The target is a NifB/NifX family molybdenum-iron cluster-binding protein from Thermococcus sp.

Target sequence: MRVAVPSDGGFEGNAVPLNKASGIAVAQIGPDGIKEVKVIRPGEDTIGEIGKEGVELLIAPEIPEEVVAKLSSLGIKTLTGVRGRVMDVLSWAMKEAIRAGLSAFAKGTMFMGRGQ

Starting binder: SNESKRALEELIKEVEKIIEDIKSGKPGVAEKGIKGLNKHKKKVKKLPPEIAELAVIIIEKLKEALKPNPKGALEIAKKLKIQIKMLKNL

Computed backbone of the complex, before any changes:
């Protein structure tokens, strides 16, 4: 699963509102752990670049409502109200993915966590 | 921690053994598998609470899948192994 976190210092920074990010930390979460993929530099088409990386979930303290709609049109789920260091946010996301996978076994289907 | 990683790696090896025993059609897979999983449950309960909680849930789900039919548990066991690997690499 590919997850993006807007940051004030790449993977070493804190999660910040998308409109205040100096970079978008993109990670792969899976059985091999958390792999740092890249940090996207904000630019003219930041949302399009996030989509090109195959991001499935963007996690931030705040995301403007019109940006949530654009991300959703690309199939990218959003989760707001999450704060802390980027790597702590990613660790939390991995725990939630584990819980979601365990819940899906009970229903005989696999679900990714829903945007909240 | 290195202790959590070692305990979860041992659990992965137990699940791999269960998968191979199912594939080979060995008798008594459910009984031996449940016994081995119970031993690992005791070990993982000593891990940090967040890790221990998830590891115990994974173990219990695999035990429940083995009880009615070991062959029916094959795909569940493969998927649960992935979850343990994720948990190990937190």
């Amino acid at each position: 699963m590919r997850v993006a976190v807007p940051s004030d210092g790449g993977f070493e920074g804190n999660a910040v509102p998308l409109n205040k990010a100096s970079g978008i930390a993109v990670a792969q979460i899976g059985p091999d752990g958390i792999k740092e993929v890249k940090v996207i530099r904000p630019g003219e088409d930041t949302i399009g670049e996030i989509g090109k990386e195959g991001v499935e979930l963007l996690i931030a303290p705040e995301i403007p409502e019109e940006v949530v709609a654009k991300l959703s049109s690309l199939g990218i789920k959003t989760l707001t109200g999450v704060r802390g260091r980027v790597m702590d946010v990613l660790s939390w996301a991995m725990k939630e993915a584990i819980r979601a996978g365990l819940s899906a076994f009970a229903k005989g289907t696999m679900f990714m966590g829903r945007g909240q | 921690s290195n202790e959590s990683k070692r305990a979860l790696e041992e659990l992965i090896k137990e699940v791999e053994k269960i998968i191979e025993d199912i594939k080979s059609g060995k008798p008594g897979v459910a009984e031996k598998g449940i016994k081995g999983l119970n031993k690992h449950k005791k070990k993982v309960k000593k891990l940090p609470p967040e890790i221990a909680e998830l590891a115990v849930i994974i173990i219990e789900k695999l035990k429940e899948a083995l009880k009615p039919n070991p062959k029916g548990a094959l795909e569940i066991a493969k998927k649960l192994k992935i979850q343990i690997k994720m948990l190990k690499n937190l």

Every structure and binding outcome here came from computation, not experiment.

## Round 1: position 2

After N to L at position 2, the predicted affinity for the target was about the same. Neither side chain, on the binder's first helix, made steady contact with the target. The parent sequence stayed.

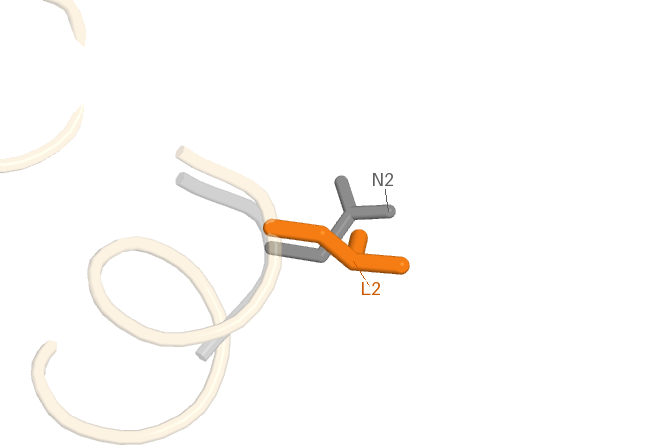
N to L at position 2, with the old side chain gray and the new one orange; target residues, blue in these close-ups, are too distant to appear. Dashes in these pictures mark polar contacts in a single prediction; some don't hold up in repeat predictions, and the text doesn't count them.

## Round 2: positions 85 and 87

As I read the predictions, K to V at position 85 with L to W at position 87 was a large loss for binding. On binder helix 4, K85 had rested against target P31 and L87 against target I98. The variant could not be placed reliably and was dropped. Tryptophan may have been too bulky, but the edits were not separated.

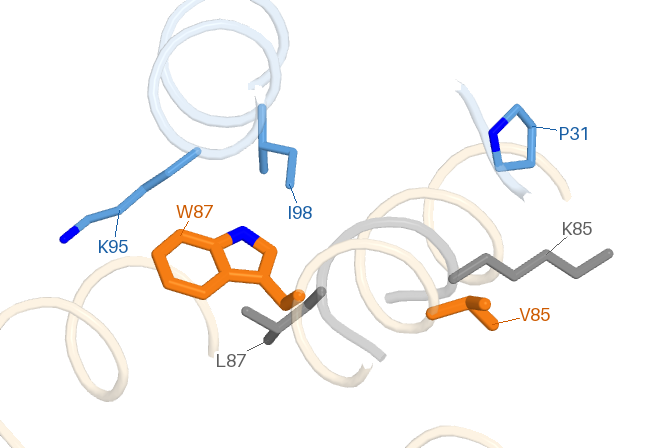
L to W at position 87 and K to V at position 85, with target P31, K95 and I98.

## Round 3: position 53

Quick pass on E to D at position 53: it seemed binding-neutral in the model. E53, on binder helix 3, had formed a salt bridge with target R99, while the shorter aspartate held no steady contact. That bridge apparently contributed little. The parent sequence was unchanged.

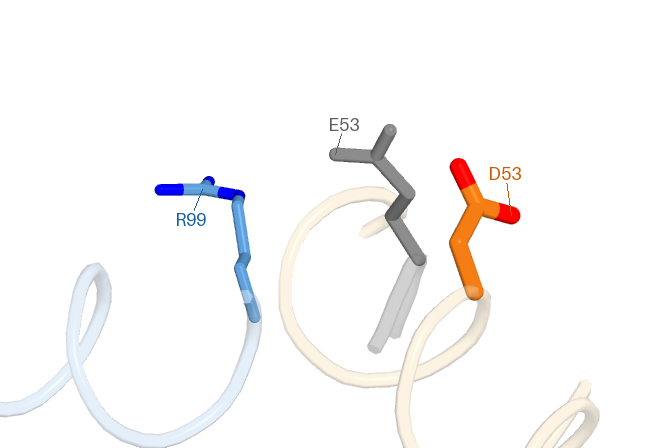
E to D at position 53, with target R99.

## Round 4: positions 50 and 82

The variant with E to K at position 50 and I to M at position 82 was predicted to bind less strongly. Binder E50 had paired with target K95, and binder I82 had touched target P31. Lysine facing lysine could have been repulsive, but with two edits and no dependable pose, the cause stayed open. Neither edit was kept.

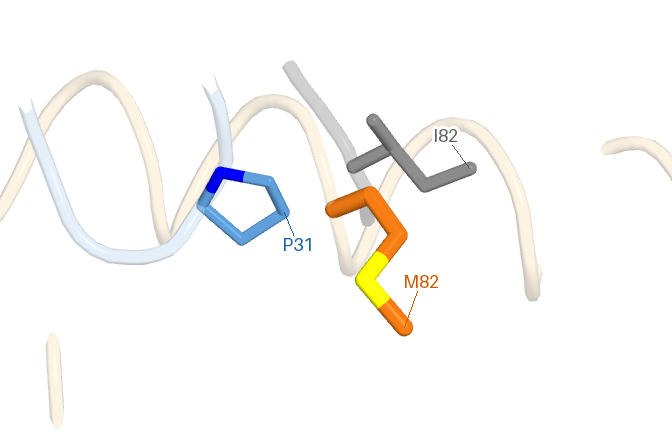
I to M at position 82, with target P31.

## Round 5: position 76

After I to P at position 76, the computed affinity was essentially unchanged. Neither residue at this helix 4 position touched the target steadily, though binder K79 lost its contact with target F105. The parent sequence stayed.

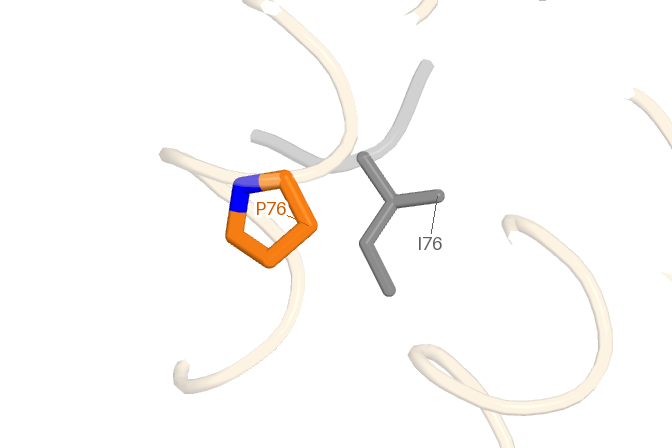
I to P at position 76, with no target residue near enough to draw.

## Round 6: position 90

To my eye, L to S at position 90 was a gain for predicted binding. Serine, at the binder's C-terminus, kept leucine's contacts with target M94 and K95 and added a backbone hydrogen bond to target S91. The smaller residue may have let the chain end settle closer.

Elsewhere, binder K61 gained a hydrogen bond to the backbone of target L102, while binder E50 lost its salt bridge and binder M86 lost contact with target M94. This variant became the parent sequence.

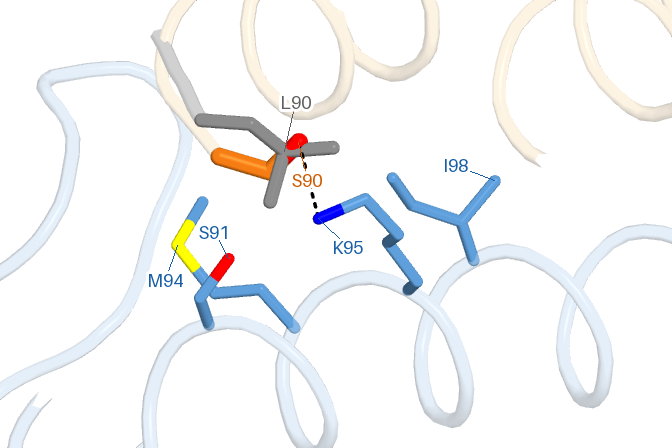
L to S at position 90, with target S91, M94, K95 and I98.

## Round 7: positions 79 and 89

Quick pass on K to H at position 79 with N to Q at position 89: the pair seemed to hurt modelled binding badly. Binder K79 had only grazed target F105, whereas binder N89 had hydrogen-bonded to the backbone of target P31 and lain against D32. The longer glutamine may have spoiled that geometry, though no trustworthy pose emerged and histidine could also have been responsible. Both were discarded.

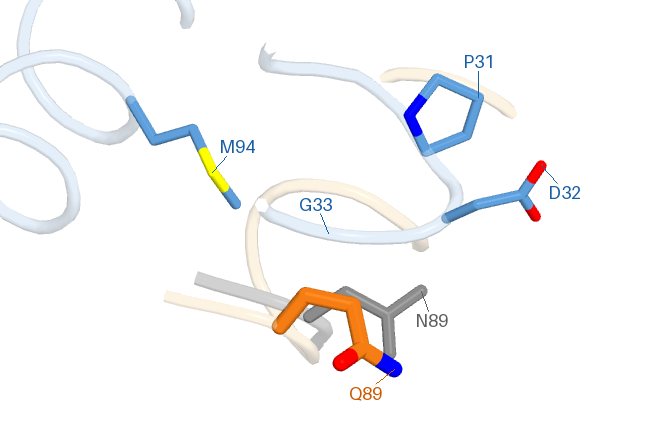
N to Q at position 89, with target P31, D32, G33 and M94.

## Round 8: position 84

The variant with I to A at position 84 was expected to bind more strongly. Neither residue made steady target contact, but neighbouring binder Q83 now reached target L102. The effect was presumably indirect, perhaps a small adjustment of helix 4. A84 joined the parent sequence.

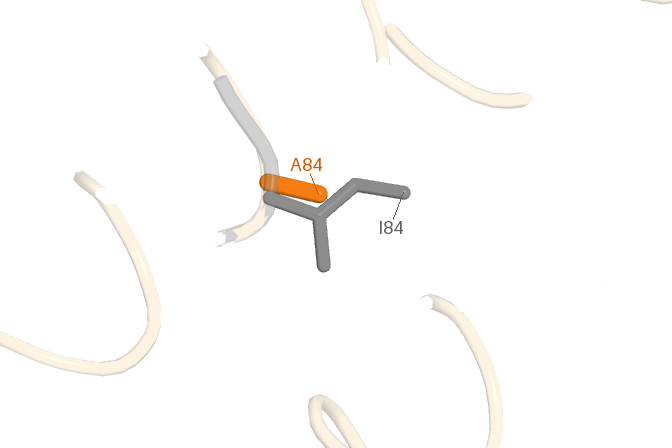
I to A at position 84, with no target residue close enough to show.

## Round 9: positions 80 and 87

After L to I at both positions 80 and 87, the predicted affinity was much lower. Binder position 80 lost target F105, while position 87 still met target I98. The pose shifted, and binder I57, I58 and K61 all came away from target L102.

Binder E50 regained its salt bridge, M86 regained target M94, and K61 hydrogen-bonded to the backbone of target I98, evidently without compensating. Isoleucine branches closer to the backbone than leucine, which may have disturbed the hydrophobic fit. The edits were dropped.

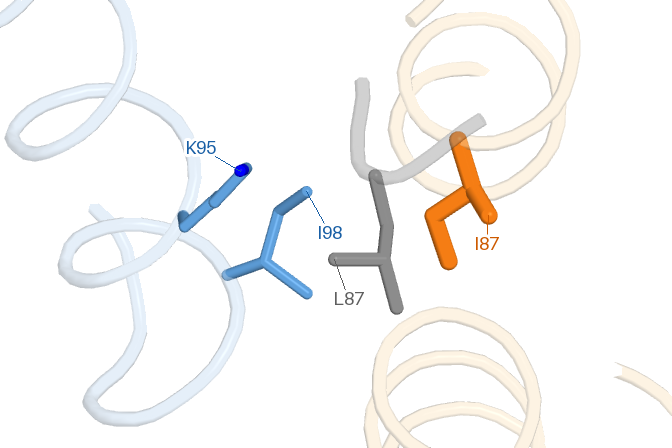
L to I at position 87, with target K95 and I98.

## Round 10: position 87

The way I saw it, L to V at position 87 was a loss for computed binding. Valine still touched target I98, and binder I76 and M86 picked up target F105 and M94, respectively, so the contacts did not explain the decline. Along with the tryptophan and isoleucine variants, this suggested that leucine's particular shape mattered. L87 stayed.

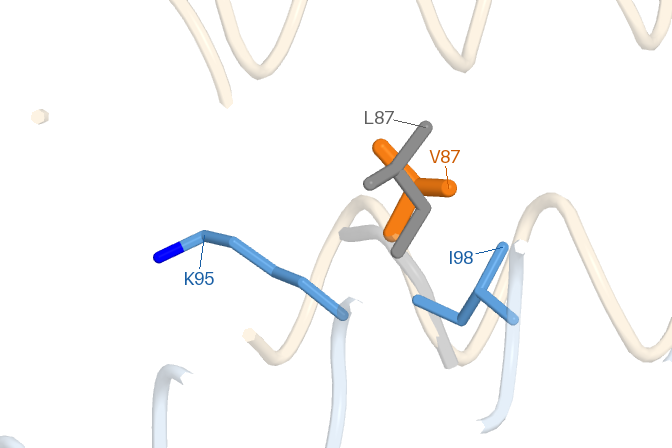
L to V at position 87, with target K95 and I98.

## Round 11: position 85

Quick pass on K to R at position 85: it seemed neutral for predicted binding. Arginine lay more fully against target P31, which lysine had only brushed, but exchanging one long, positive side chain for another brought no clear benefit. The parent sequence was retained.

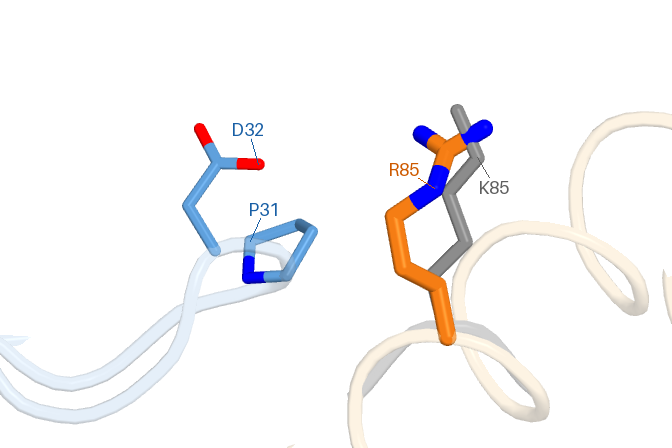
K to R at position 85, with target P31 and D32.

## Round 12: positions 38 and 83

The variant with N to D at position 38 and Q to Y at position 83 was modelled as binding more strongly. Position 38, on binder helix 2, had no steady target contact either way. Binder Q83 had touched target I98 and L102; tyrosine kept both and added G101 and F105. Binder M86 also recovered target M94.

An aromatic ring could plausibly fill the room beside the glycine and cover the surrounding hydrophobic side chains, although its contribution was not isolated. Both edits entered the parent sequence.

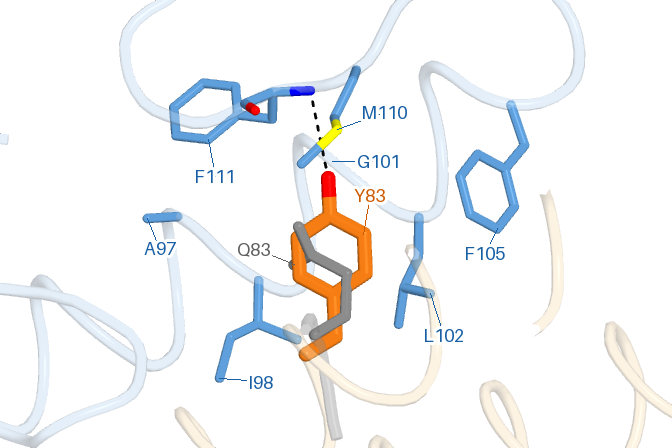
Q to Y at position 83, with target A97, I98, G101, L102, F105, M110 and F111.

## Round 13: positions 57 and 76

After I to Q at position 57 and I to P at position 76, the predicted affinity was higher. Binder Q57 touched target L102, as isoleucine had, and binder P76 sat against target F105, which I76 had only skimmed. Proline alone had been neutral in an earlier parent sequence, so the gain could have come from glutamine, the combination or the changed surroundings. Both were carried forward.

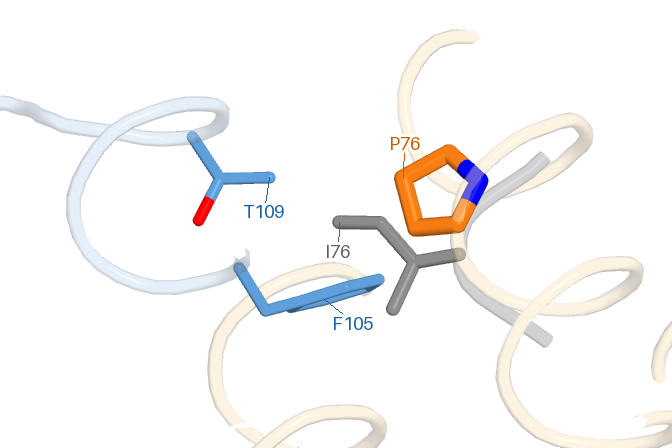
I to P at position 76, with target F105 and T109.

## Round 14: positions 53 and 86

On my reading, E to Q at position 53 with M to F at position 86 was a large loss for predicted binding. Binder Q53 lost the salt bridge to target R99. Binder F86 kept methionine's contacts with target G30, P31, M94 and I98, but binder Y83 lost I98.

Losing that bridge had cost little in round 3, so I suspected the rigid ring fitted less well than flexible methionine, though it was not tried alone. Neither edit was kept.

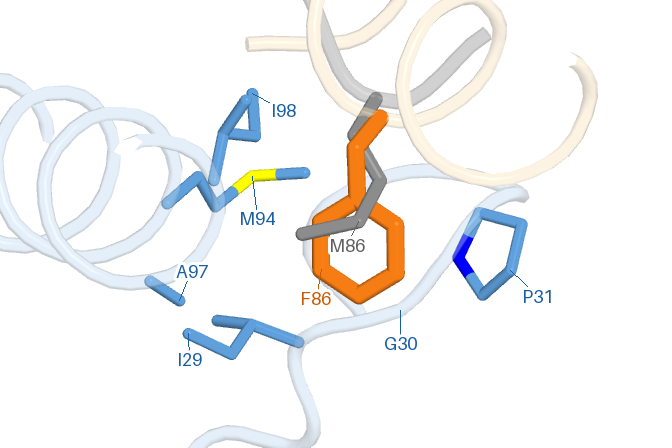
M to F at position 86, with target I29, G30, P31, M94, A97 and I98.

## Round 15: positions 50 and 76

Quick pass on E to F at position 50 with P to T at position 76: the pair seemed to hurt computed binding. Binder F50 kept target K95 and added R99, binder I51 gained K95, and binder T76 still touched target F105. The added contacts did not account for the loss, though removing an acid beside two basic target residues may have contributed. The parent sequence stayed.

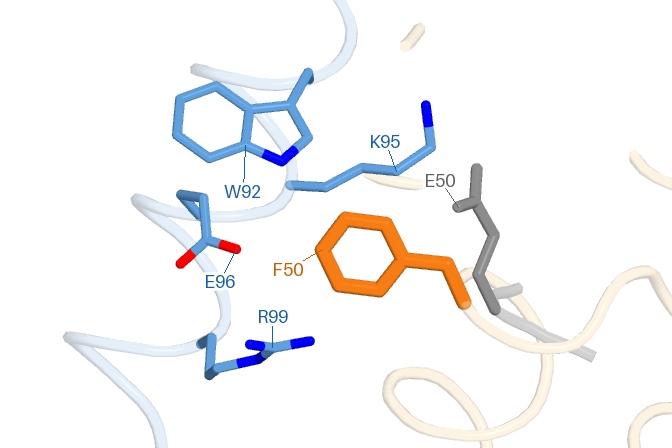
E to F at position 50, with target W92, K95, E96 and R99.

## Round 16: position 76

The variant with P to D at position 76 was predicted to bind about as strongly. Aspartate touched target F105 just as proline had, suggesting that this binder position tolerated quite different chemistry. P76 was retained.

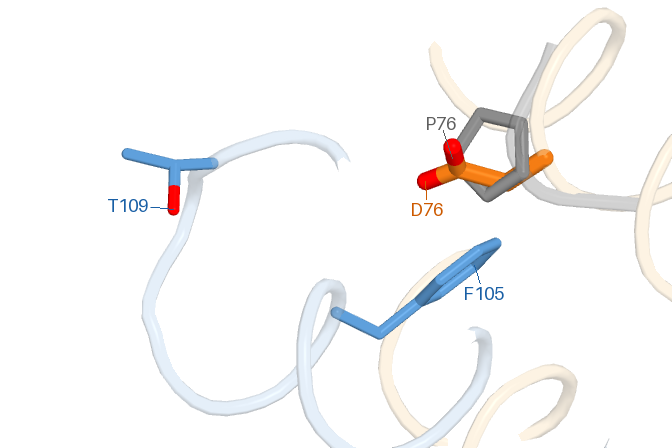
P to D at position 76, with target F105 and T109.

## Final design

The best design came from round 13 and carried D38, Q57, P76, Y83, A84 and S90. Its predicted binding was far better than that of the starting binder, and its interface was modelled with confidence.

Final binder: SNESKRALEELIKEVEKIIEDIKSGKPGVAEKGIKGLDKHKKKVKKLPPEIAELAVQIIEKLKEALKPNPKGALEPAKKLKIYAKMLKNS

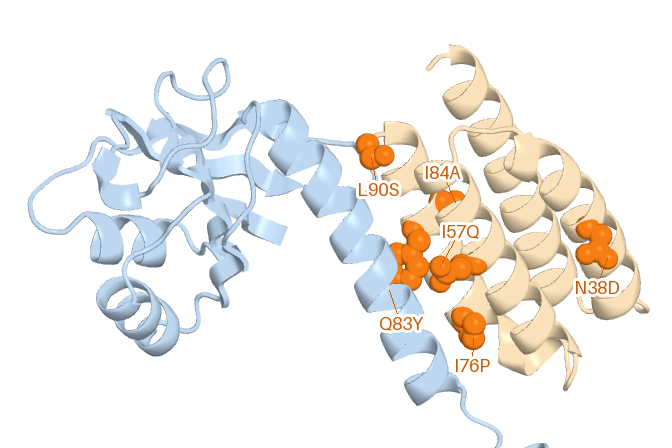
The final complex, with the target pale blue, the binder pale orange and side chains that differ from the start as orange spheres.

## What the predictions favored

The predictions favored covering the target's hydrophobic helical stripe of M94, I98, L102 and F105 with binder helices 3 and 4. Binder L54 and L87 met I98, Q57 and I58 met L102, and L80 met F105. Aromatic Y83 lay over target I98, G101 and L102, while flexible M86 joined that stripe to the target's G30–P31 loop. Binder N89 hydrogen-bonded to that loop, and small S90 to target S91. Alanine was preferred to isoleucine at binder position 84, despite making no steady target contact.

Binder position 76 accepted varied side chains, position 85 took either lysine or arginine, and the salt bridges appeared dispensable, although both variants that replaced E50 fared worse. The clearest edit to avoid was valine at position 87. Evidence from paired edits also argued against tryptophan or isoleucine at 87, isoleucine at 80, phenylalanine at 86 and glutamine at 89.